# Mutations in a minibinder against a DUF4314 domain-containing protein

The target is a DUF4314 domain-containing protein from Oscillospiraceae.

Target sequence: MNRMPSKEQVEYIRERYPAGTRVILHAMGDPQAPPPGTGGTVVYVDDAGQIGVRWDSGSSLALIPGVDSFSRESAQEKNKLRRPQGAER

Starting binder: QGKDLAEVFIKLFKEIMKSNFSEKAIKKAVKKMKKELPYLKNVPDKVLEEAFRFAVEKAKKKGGKLSELEFEKLANLFRKMVRPYYAFQ

Modelled complex:
């Protein structure tokens, strides 16, 4: 029986969310979650596939991919800064 | 501080460590955690105890010396184990 969290899955998450990555929270089912729209900076990805975040609100609640709703800030900020219709996202 | 889960967990986990990881300290930590975080009131004590025991096993593998970042990671691991009971109830 495979007892490891898939190293490939964790590495995939680390590739997409290296330390320093900016994220935006859309939804988290936690009473102490930051408000929707709060930005944060990725600090780590653990072996369980959680993304550790330093939220701008001061919280350190981790994101769980596939459970929490979030996006990378660069997608939103890039589209805003470019202001093109039909441009890459 | 006792505002969010990570801060409360770290404070209580340090007390558990000082007790040489005793079961009595784990049960005491569960009661204290529920007092400080009312949204955990309906989570069964057994669930919180098991989550603390898991964090204990992780800490023991590191020889009991934990950096601030390692405490934060354990707090988020604890939260991941407990979240389904307060986020999905």
């Amino acid at each position: 029986m495979n007892r490891m969290p898939s190293k490939e899955q964790v590495e995939y998450i680390r590739e997409r969310y290296p330390a320093g990555t900016r994220v935006i929270l859309h939804a988290m089912g936690d009473p102490q979650a930051p408000p929707p729209g709060t930005g944060g900076t990725v600090v780590y990805v653990d072996d369980a596939g959680q993304i550790g975040v330093r939220w701008d609100s001061g919280s350190s609640l981790a994101l769980i991919p596939g459970v929490d709703s979030f996006s990378r800030e660069s997608a939103q900020e890039k589209n805003k800064l470019r202001r093109p219709q039909g441009a890459e996202r | 501080q006792g505002k969010d889960l990570a801060e409360v967990f770290i404070k209580l986990f340090k007390e558990i460590m000082k007790s040489n990881f005793s079961e009595k300290a784990i049960k005491k930590a569960v009661k204290k955690m529920k007092k400080e975080l009312p949204y955990l009131k309906n989570v069964p004590d057994k669930v919180l105890e098991e989550a603390f025991r898991f964090a204990v096993e992780k800490a023991k593998k590191k020889g009991g010396k934990l950096s601030e970042l390692e405490f934060e990671k354990l707090a988020n691991l604890f939260r991941k184990m407990v979240r389904p009971y307060y986020a999905f109830q």

Every structure and binding outcome here is a computed prediction, and none has been measured.

## R79Y

Of the two, the starting design and the R79Y mutant, the better predicted binder is by far the starting design, which remains the current lead. Arg79, on binder helix 4, forms a salt bridge with target Asp30, rests against Leu61 and hydrogen bonds to the backbone of Ala62. The mutant cannot be placed reliably on the target, plausibly because a rigid, neutral ring supplies neither arginine's charge nor its flexible reach.

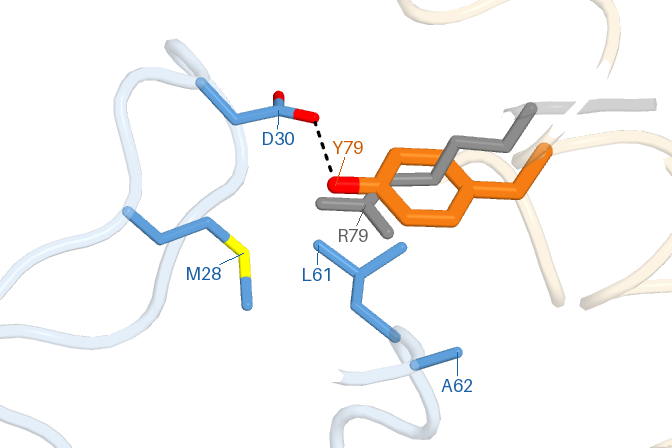
R79Y beside target Met28, Asp30, Leu61 and Ala62, with the old side chain in gray, the new one in orange and target residues in blue. Dashes in these pictures mark polar contacts in a single prediction; the discussion ignores those that don't recur across predictions.

## Y39F

The predicted binding outcome for Y39F, compared with the current lead, is a large gain, and the mutation is carried forward. This binder loop residue lies against target Pro31 and Gln32 as either tyrosine or phenylalanine, so the contacts alone do not explain the difference. One possibility is that the tyrosine hydroxyl is costly to bury without a hydrogen-bonding partner.

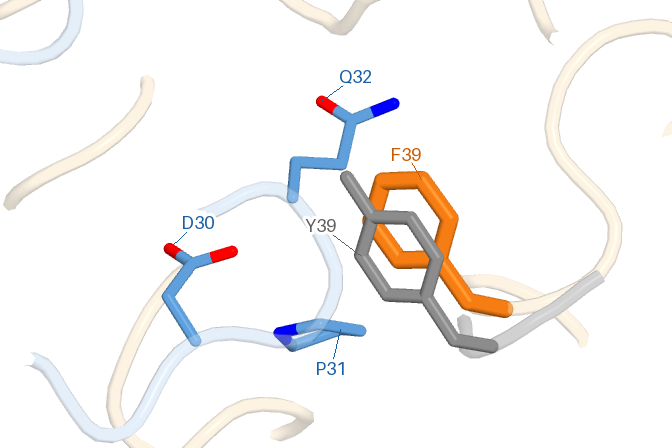
Y39F beside target Asp30, Pro31 and Gln32.

## L69Y

When L69Y is introduced into the current lead, predicted binding declines sharply. Leu69, on binder helix 4, sits against Tyr44 on a target strand, while the mutant has no dependable bound arrangement. Tyrosine's longer, flatter side chain may not fit the space that leucine occupies beside the target ring.

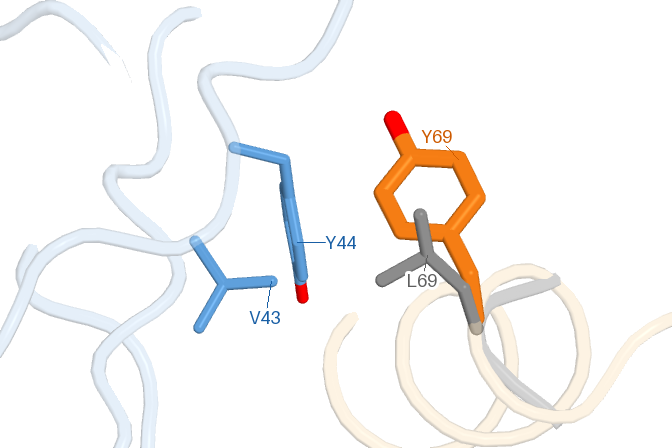
L69Y beside target Val43 and Tyr44.

## R79V

Between the current lead and the R79V mutant, the prediction strongly favors the lead. Modeling finds no convincing complex for the mutant. Valine is short and nonpolar, so it presumably cannot replace the binder arginine's salt bridge to target Asp30 or its hydrogen bond to the Ala62 backbone.

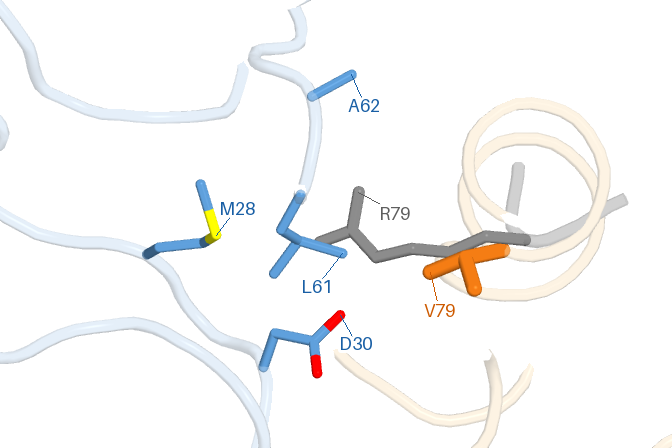
R79V with target Met28, Asp30, Leu61 and Ala62.

## N76T

With the current lead as the point of comparison, N76T is a large predicted loss. Asn76, on binder helix 4, hydrogen bonds to target Tyr44 and the backbones of Ser60 and Ala62. It also nestles against Ala62, and its own backbone bonds to target Gln50.

The mutant's position on the target is uncertain. An asparagine amide can donate and accept hydrogen bonds in several directions, a network that threonine's shorter side chain probably cannot span.

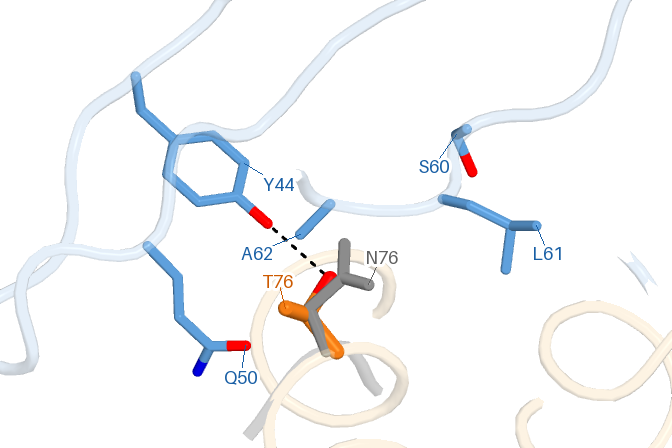
N76T among target Tyr44, Gln50, Ser60, Leu61 and Ala62.

## K80I

When K80I enters the current lead, modeled binding falls steeply. Lys80, on binder helix 4, lies against target Ala48, Gln50 and Ile64. Isoleucine keeps Gln50 and Ile64 but loses Ala48, while binder Arg83 picks up a contact with target Ile64. These modest shifts do not readily explain so large a drop. Isoleucine branches next to the backbone, which may sit awkwardly at this point in the helix.

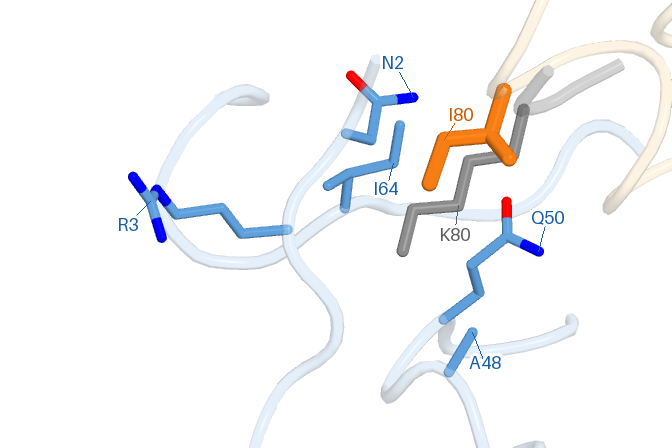
K80I with target residues including Ala48, Gln50 and Ile64.

## F39Q

Of the current lead and the F39Q mutant, the lead is expected to bind far better. The binder's Phe39 ring meets target Pro31 and Gln32, and with glutamine there no trustworthy complex emerges. Aromatic faces pair well with proline rings. Since both tyrosine and glutamine trail phenylalanine, this site appears to prefer a wholly nonpolar ring.

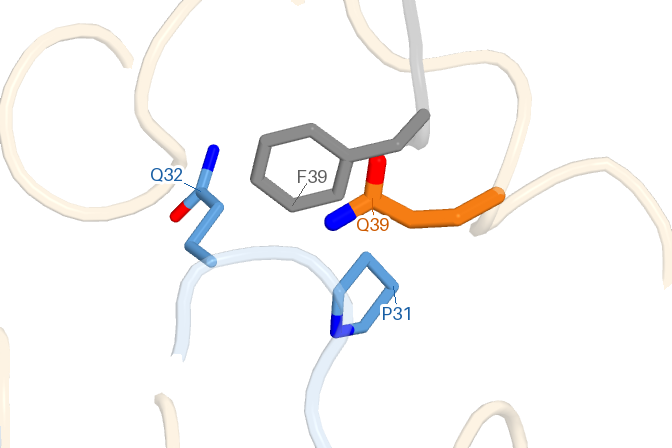
F39Q next to target Pro31 and Gln32.

## R79S

The computed outcome for R79S, set against the current lead, is a heavy loss, with no well-defined binding mode. Serine can hydrogen bond, but it is uncharged and probably too short to reach target Asp30 or the Ala62 backbone. Aromatic, aliphatic and small polar replacements all fare badly, suggesting that binder position 79 depends on arginine's combination of length and charge.

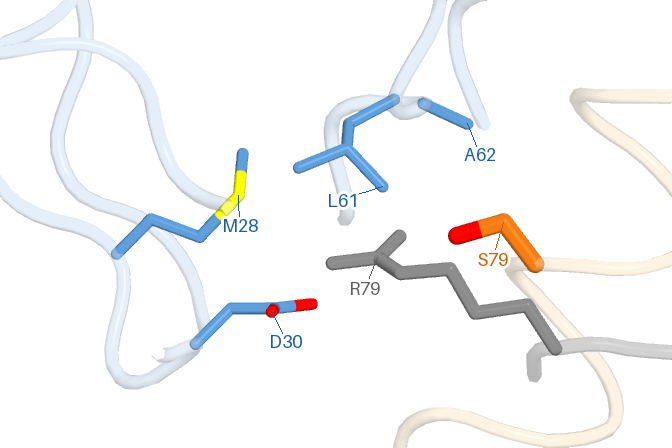
R79S near target Met28, Asp30, Leu61 and Ala62.

## Y86K

Introducing Y86K into the current lead greatly weakens predicted binding. Tyr86, on binder helix 4, hydrogen bonds to target Asp30 and lies across Asp30 and Pro31. The mutant cannot be positioned with any assurance. Lysine could in principle pair with the aspartate, so the result suggests that a complementary charge is no substitute for a ring with a well-placed hydroxyl.

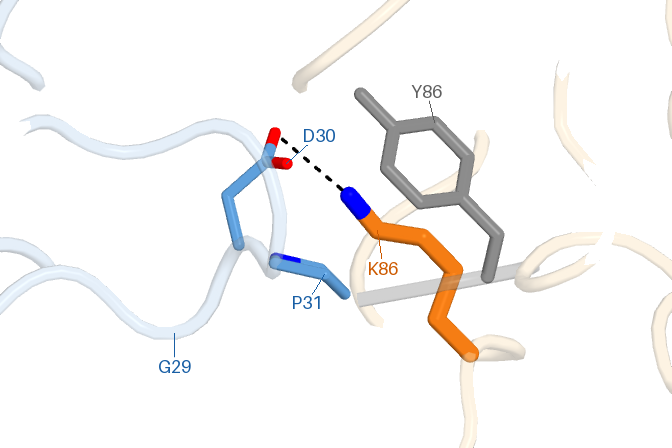
Y86K beside target Gly29, Asp30 and Pro31.

## R83W

Between the current lead and the R83W mutant, the better modeled binder is the lead, by a wide margin. Arg83, on binder helix 4, forms a salt bridge with Asp68 in a target loop. Tryptophan removes the charge and adds rigid bulk, and either could be why the mutant's placement is unresolved.

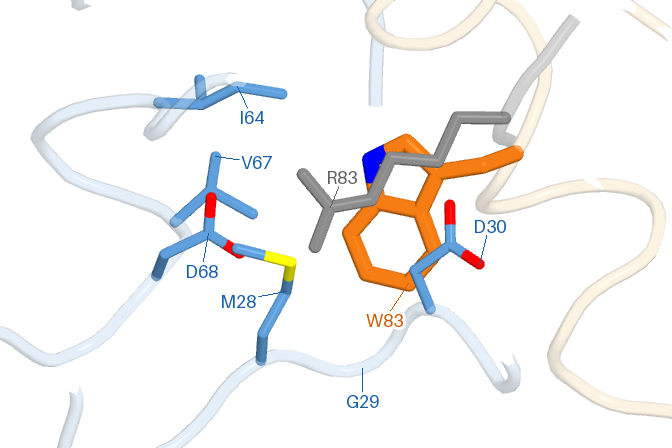
R83W with target residues including Asp30, Ile64, Val67 and Asp68.

## L5F

The predicted outcome for L5F, relative to the current lead, is a gain, and the lead now carries L5F/Y39F. Position 5, on binder helix 1, hydrogen bonds through its backbone to target Gln32 both before and after. That unchanged contact leaves the gain unexplained, though the larger side chain might help steady this end of the helix.

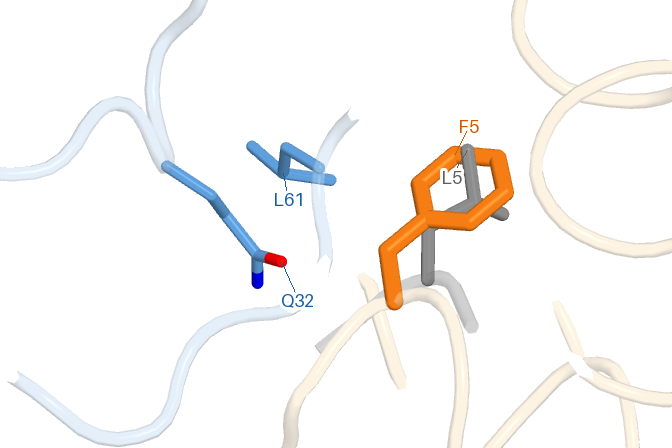
L5F near target Gln32 and Leu61.

## K80L

When K80L is introduced into the current lead, predicted binding improves, and the mutation is kept. Binder Leu80 touches target Gln50 and Ile64 and gives up lysine's contact with Ala48, so a positive charge appears unnecessary here.

Isoleucine reaches the same residues yet fares far worse, albeit in a lead without L5F. Shape is the likely difference: leucine branches farther from the backbone and is more comfortable in a helix.

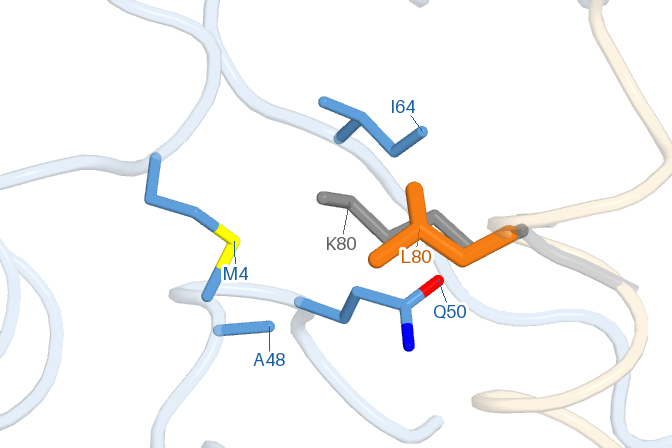
K80L with target Met4, Ala48, Gln50 and Ile64.

## E72Y

Of the current lead and the E72Y mutant, neither is predicted to bind appreciably better, so Glu72 stays. In the lead, this glutamate on binder helix 4 forms a salt bridge with target Arg54, whereas tyrosine leans against target Ser60. The new contact may offset the lost ion pair, or neither may contribute much.

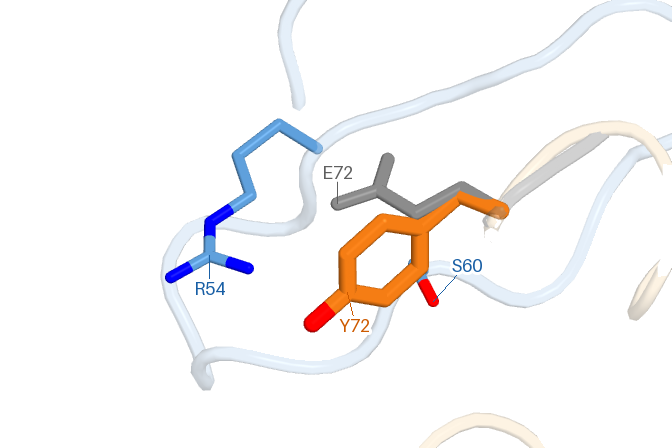
E72Y beside target Arg54 and Ser60.

## L80S

Against the current lead, the modeled outcome for L80S is a large loss. Where binder Leu80 rests on target Gln50 and Ile64, serine only grazes Gln50. The backbone hydrogen bond from binder Asn76 to Gln50 also disappears. Position 80 seems to need enough helix-compatible hydrocarbon to fill this patch, which may also keep the neighboring turn seated.

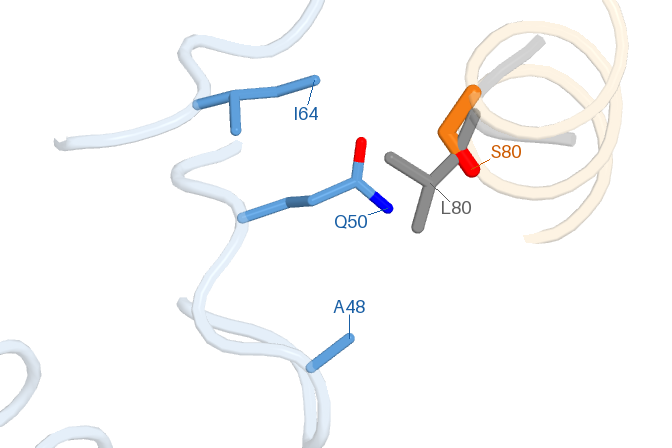
L80S beside target Ala48, Gln50 and Ile64.

## Y86T

With Y86T added to the current lead, computed binding drops markedly. Threonine makes no lasting contact with the target, giving up the binder tyrosine's hold on target Asp30 and Pro31. Binder Arg79 also loses its hydrogen bond to the target's Ala62 backbone. A hydroxyl alone is apparently insufficient without the reach and surface of the ring.

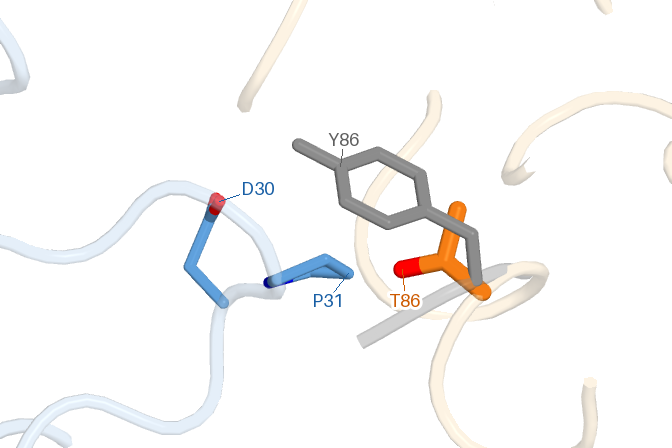
Y86T next to target Asp30 and Pro31.

## L69E

Of the current lead and the L69E mutant, the lead is the better predicted binder. Binder Glu69 still lies against target Tyr44, so the loss probably reflects the cost of putting a carboxylate where leucine offers a nonpolar surface. The setback is milder than that of L69Y, perhaps because flexible glutamate is easier to accommodate than a ring.

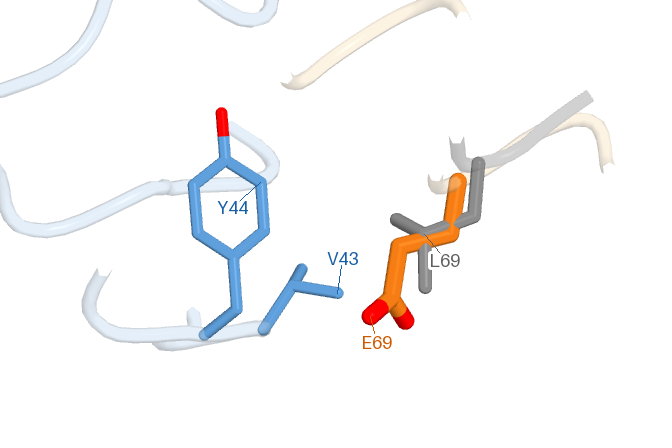
L69E with target Val43 and Tyr44.

## F13M

The predicted outcome for F13M, compared with the current lead, is a wash, and Phe13 is retained. Neither side chain at this position on binder helix 1 touches the target consistently. Methionine is also large and hydrophobic, so it may serve the binder's own fold about as well.

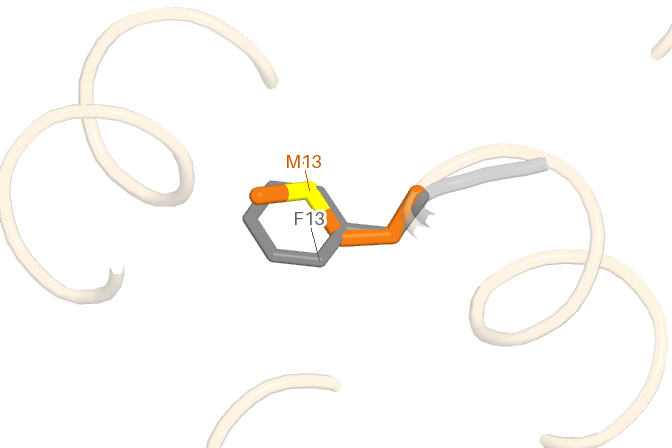
F13M, with no target residue close enough to be drawn.

## R83Q

When R83Q is made in the current lead, predicted binding declines severely. Binder Gln83 forms a hydrogen bond to target Asp30, but the arginine's salt bridge to Asp68 is gone. A neutral hydrogen bond to a different aspartate appears to be a poor exchange for that ion pair.

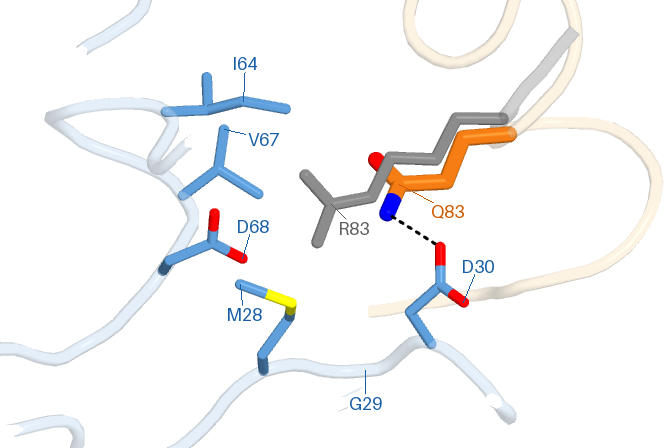
R83Q among target residues including Asp30, Ile64 and Asp68.

## R83E

Between the current lead and the R83E mutant, the lead is predicted to bind far better. The mutant yields no reliable bound structure, and its glutamate would likely be repelled by target Asp68 and nearby Asp30. Together with tryptophan and glutamine, this points to positive charge as a key property of binder position 83.

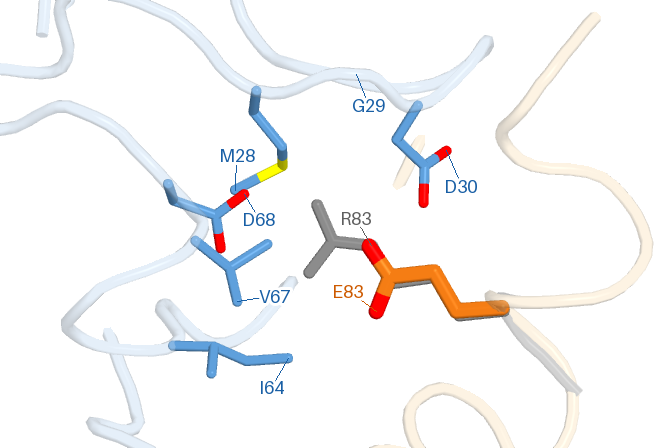
R83E laid onto the lead's pose, with target residues including Asp30, Ile64 and Asp68.

## L5F/Y39F/K80L

The best design of the series carries L5F/Y39F/K80L. It is predicted to bind far better than the starting design, and its interface is modeled with confidence.

Final binder: QGKDFAEVFIKLFKEIMKSNFSEKAIKKAVKKMKKELPFLKNVPDKVLEEAFRFAVEKAKKKGGKLSELEFEKLANLFRLMVRPYYAFQ

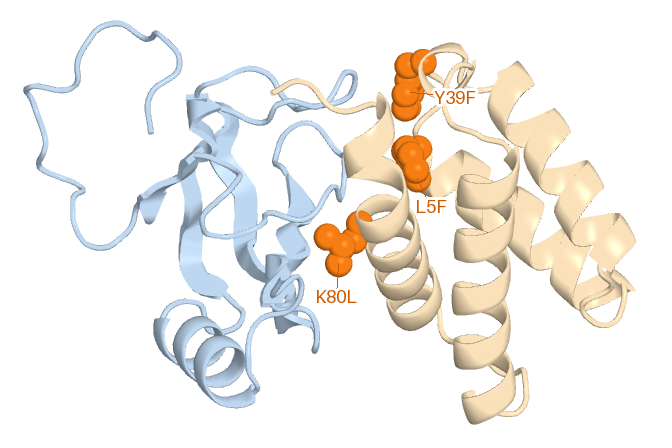
The whole final complex, with the target in pale blue, the binder in pale orange and the L5F/Y39F/K80L side chains as orange spheres.

## What the predictions favor against this target

Binder helix 4 carries most of the modeled interface. The predictions favor arginines at 79 and 83, facing target Asp30 and Asp68, and asparagine at 76, linking target Tyr44 with the Ser60 and Ala62 backbones. They also favor tyrosine at 86, which both hydrogen bonds to target Asp30 and covers Pro31. Every replacement tried at these positions brings a large predicted loss.

Around those polar contacts, the preference is for nonpolar side chains of the right shape: phenylalanine at binder 39 against target Pro31 and Gln32, leucine at 69 against target Tyr44, and leucine at 80 against target Gln50 and Ile64. Phenylalanine is preferred to leucine at binder 5 for reasons the contacts do not reveal. Binder positions 13 and 72 each tolerate the one alternative tried. Binder Lys3, Lys73 and Phe88 also touch the target in the final model, but their importance is untested.

The predictions argue against neutralizing the binder's charge at 79 or 83, reversing it at 83, shortening Asn76, or removing the ring at 86. They also disfavor polar groups at 39, a bulky ring or an acid at 69, and a small or β-branched side chain at 80.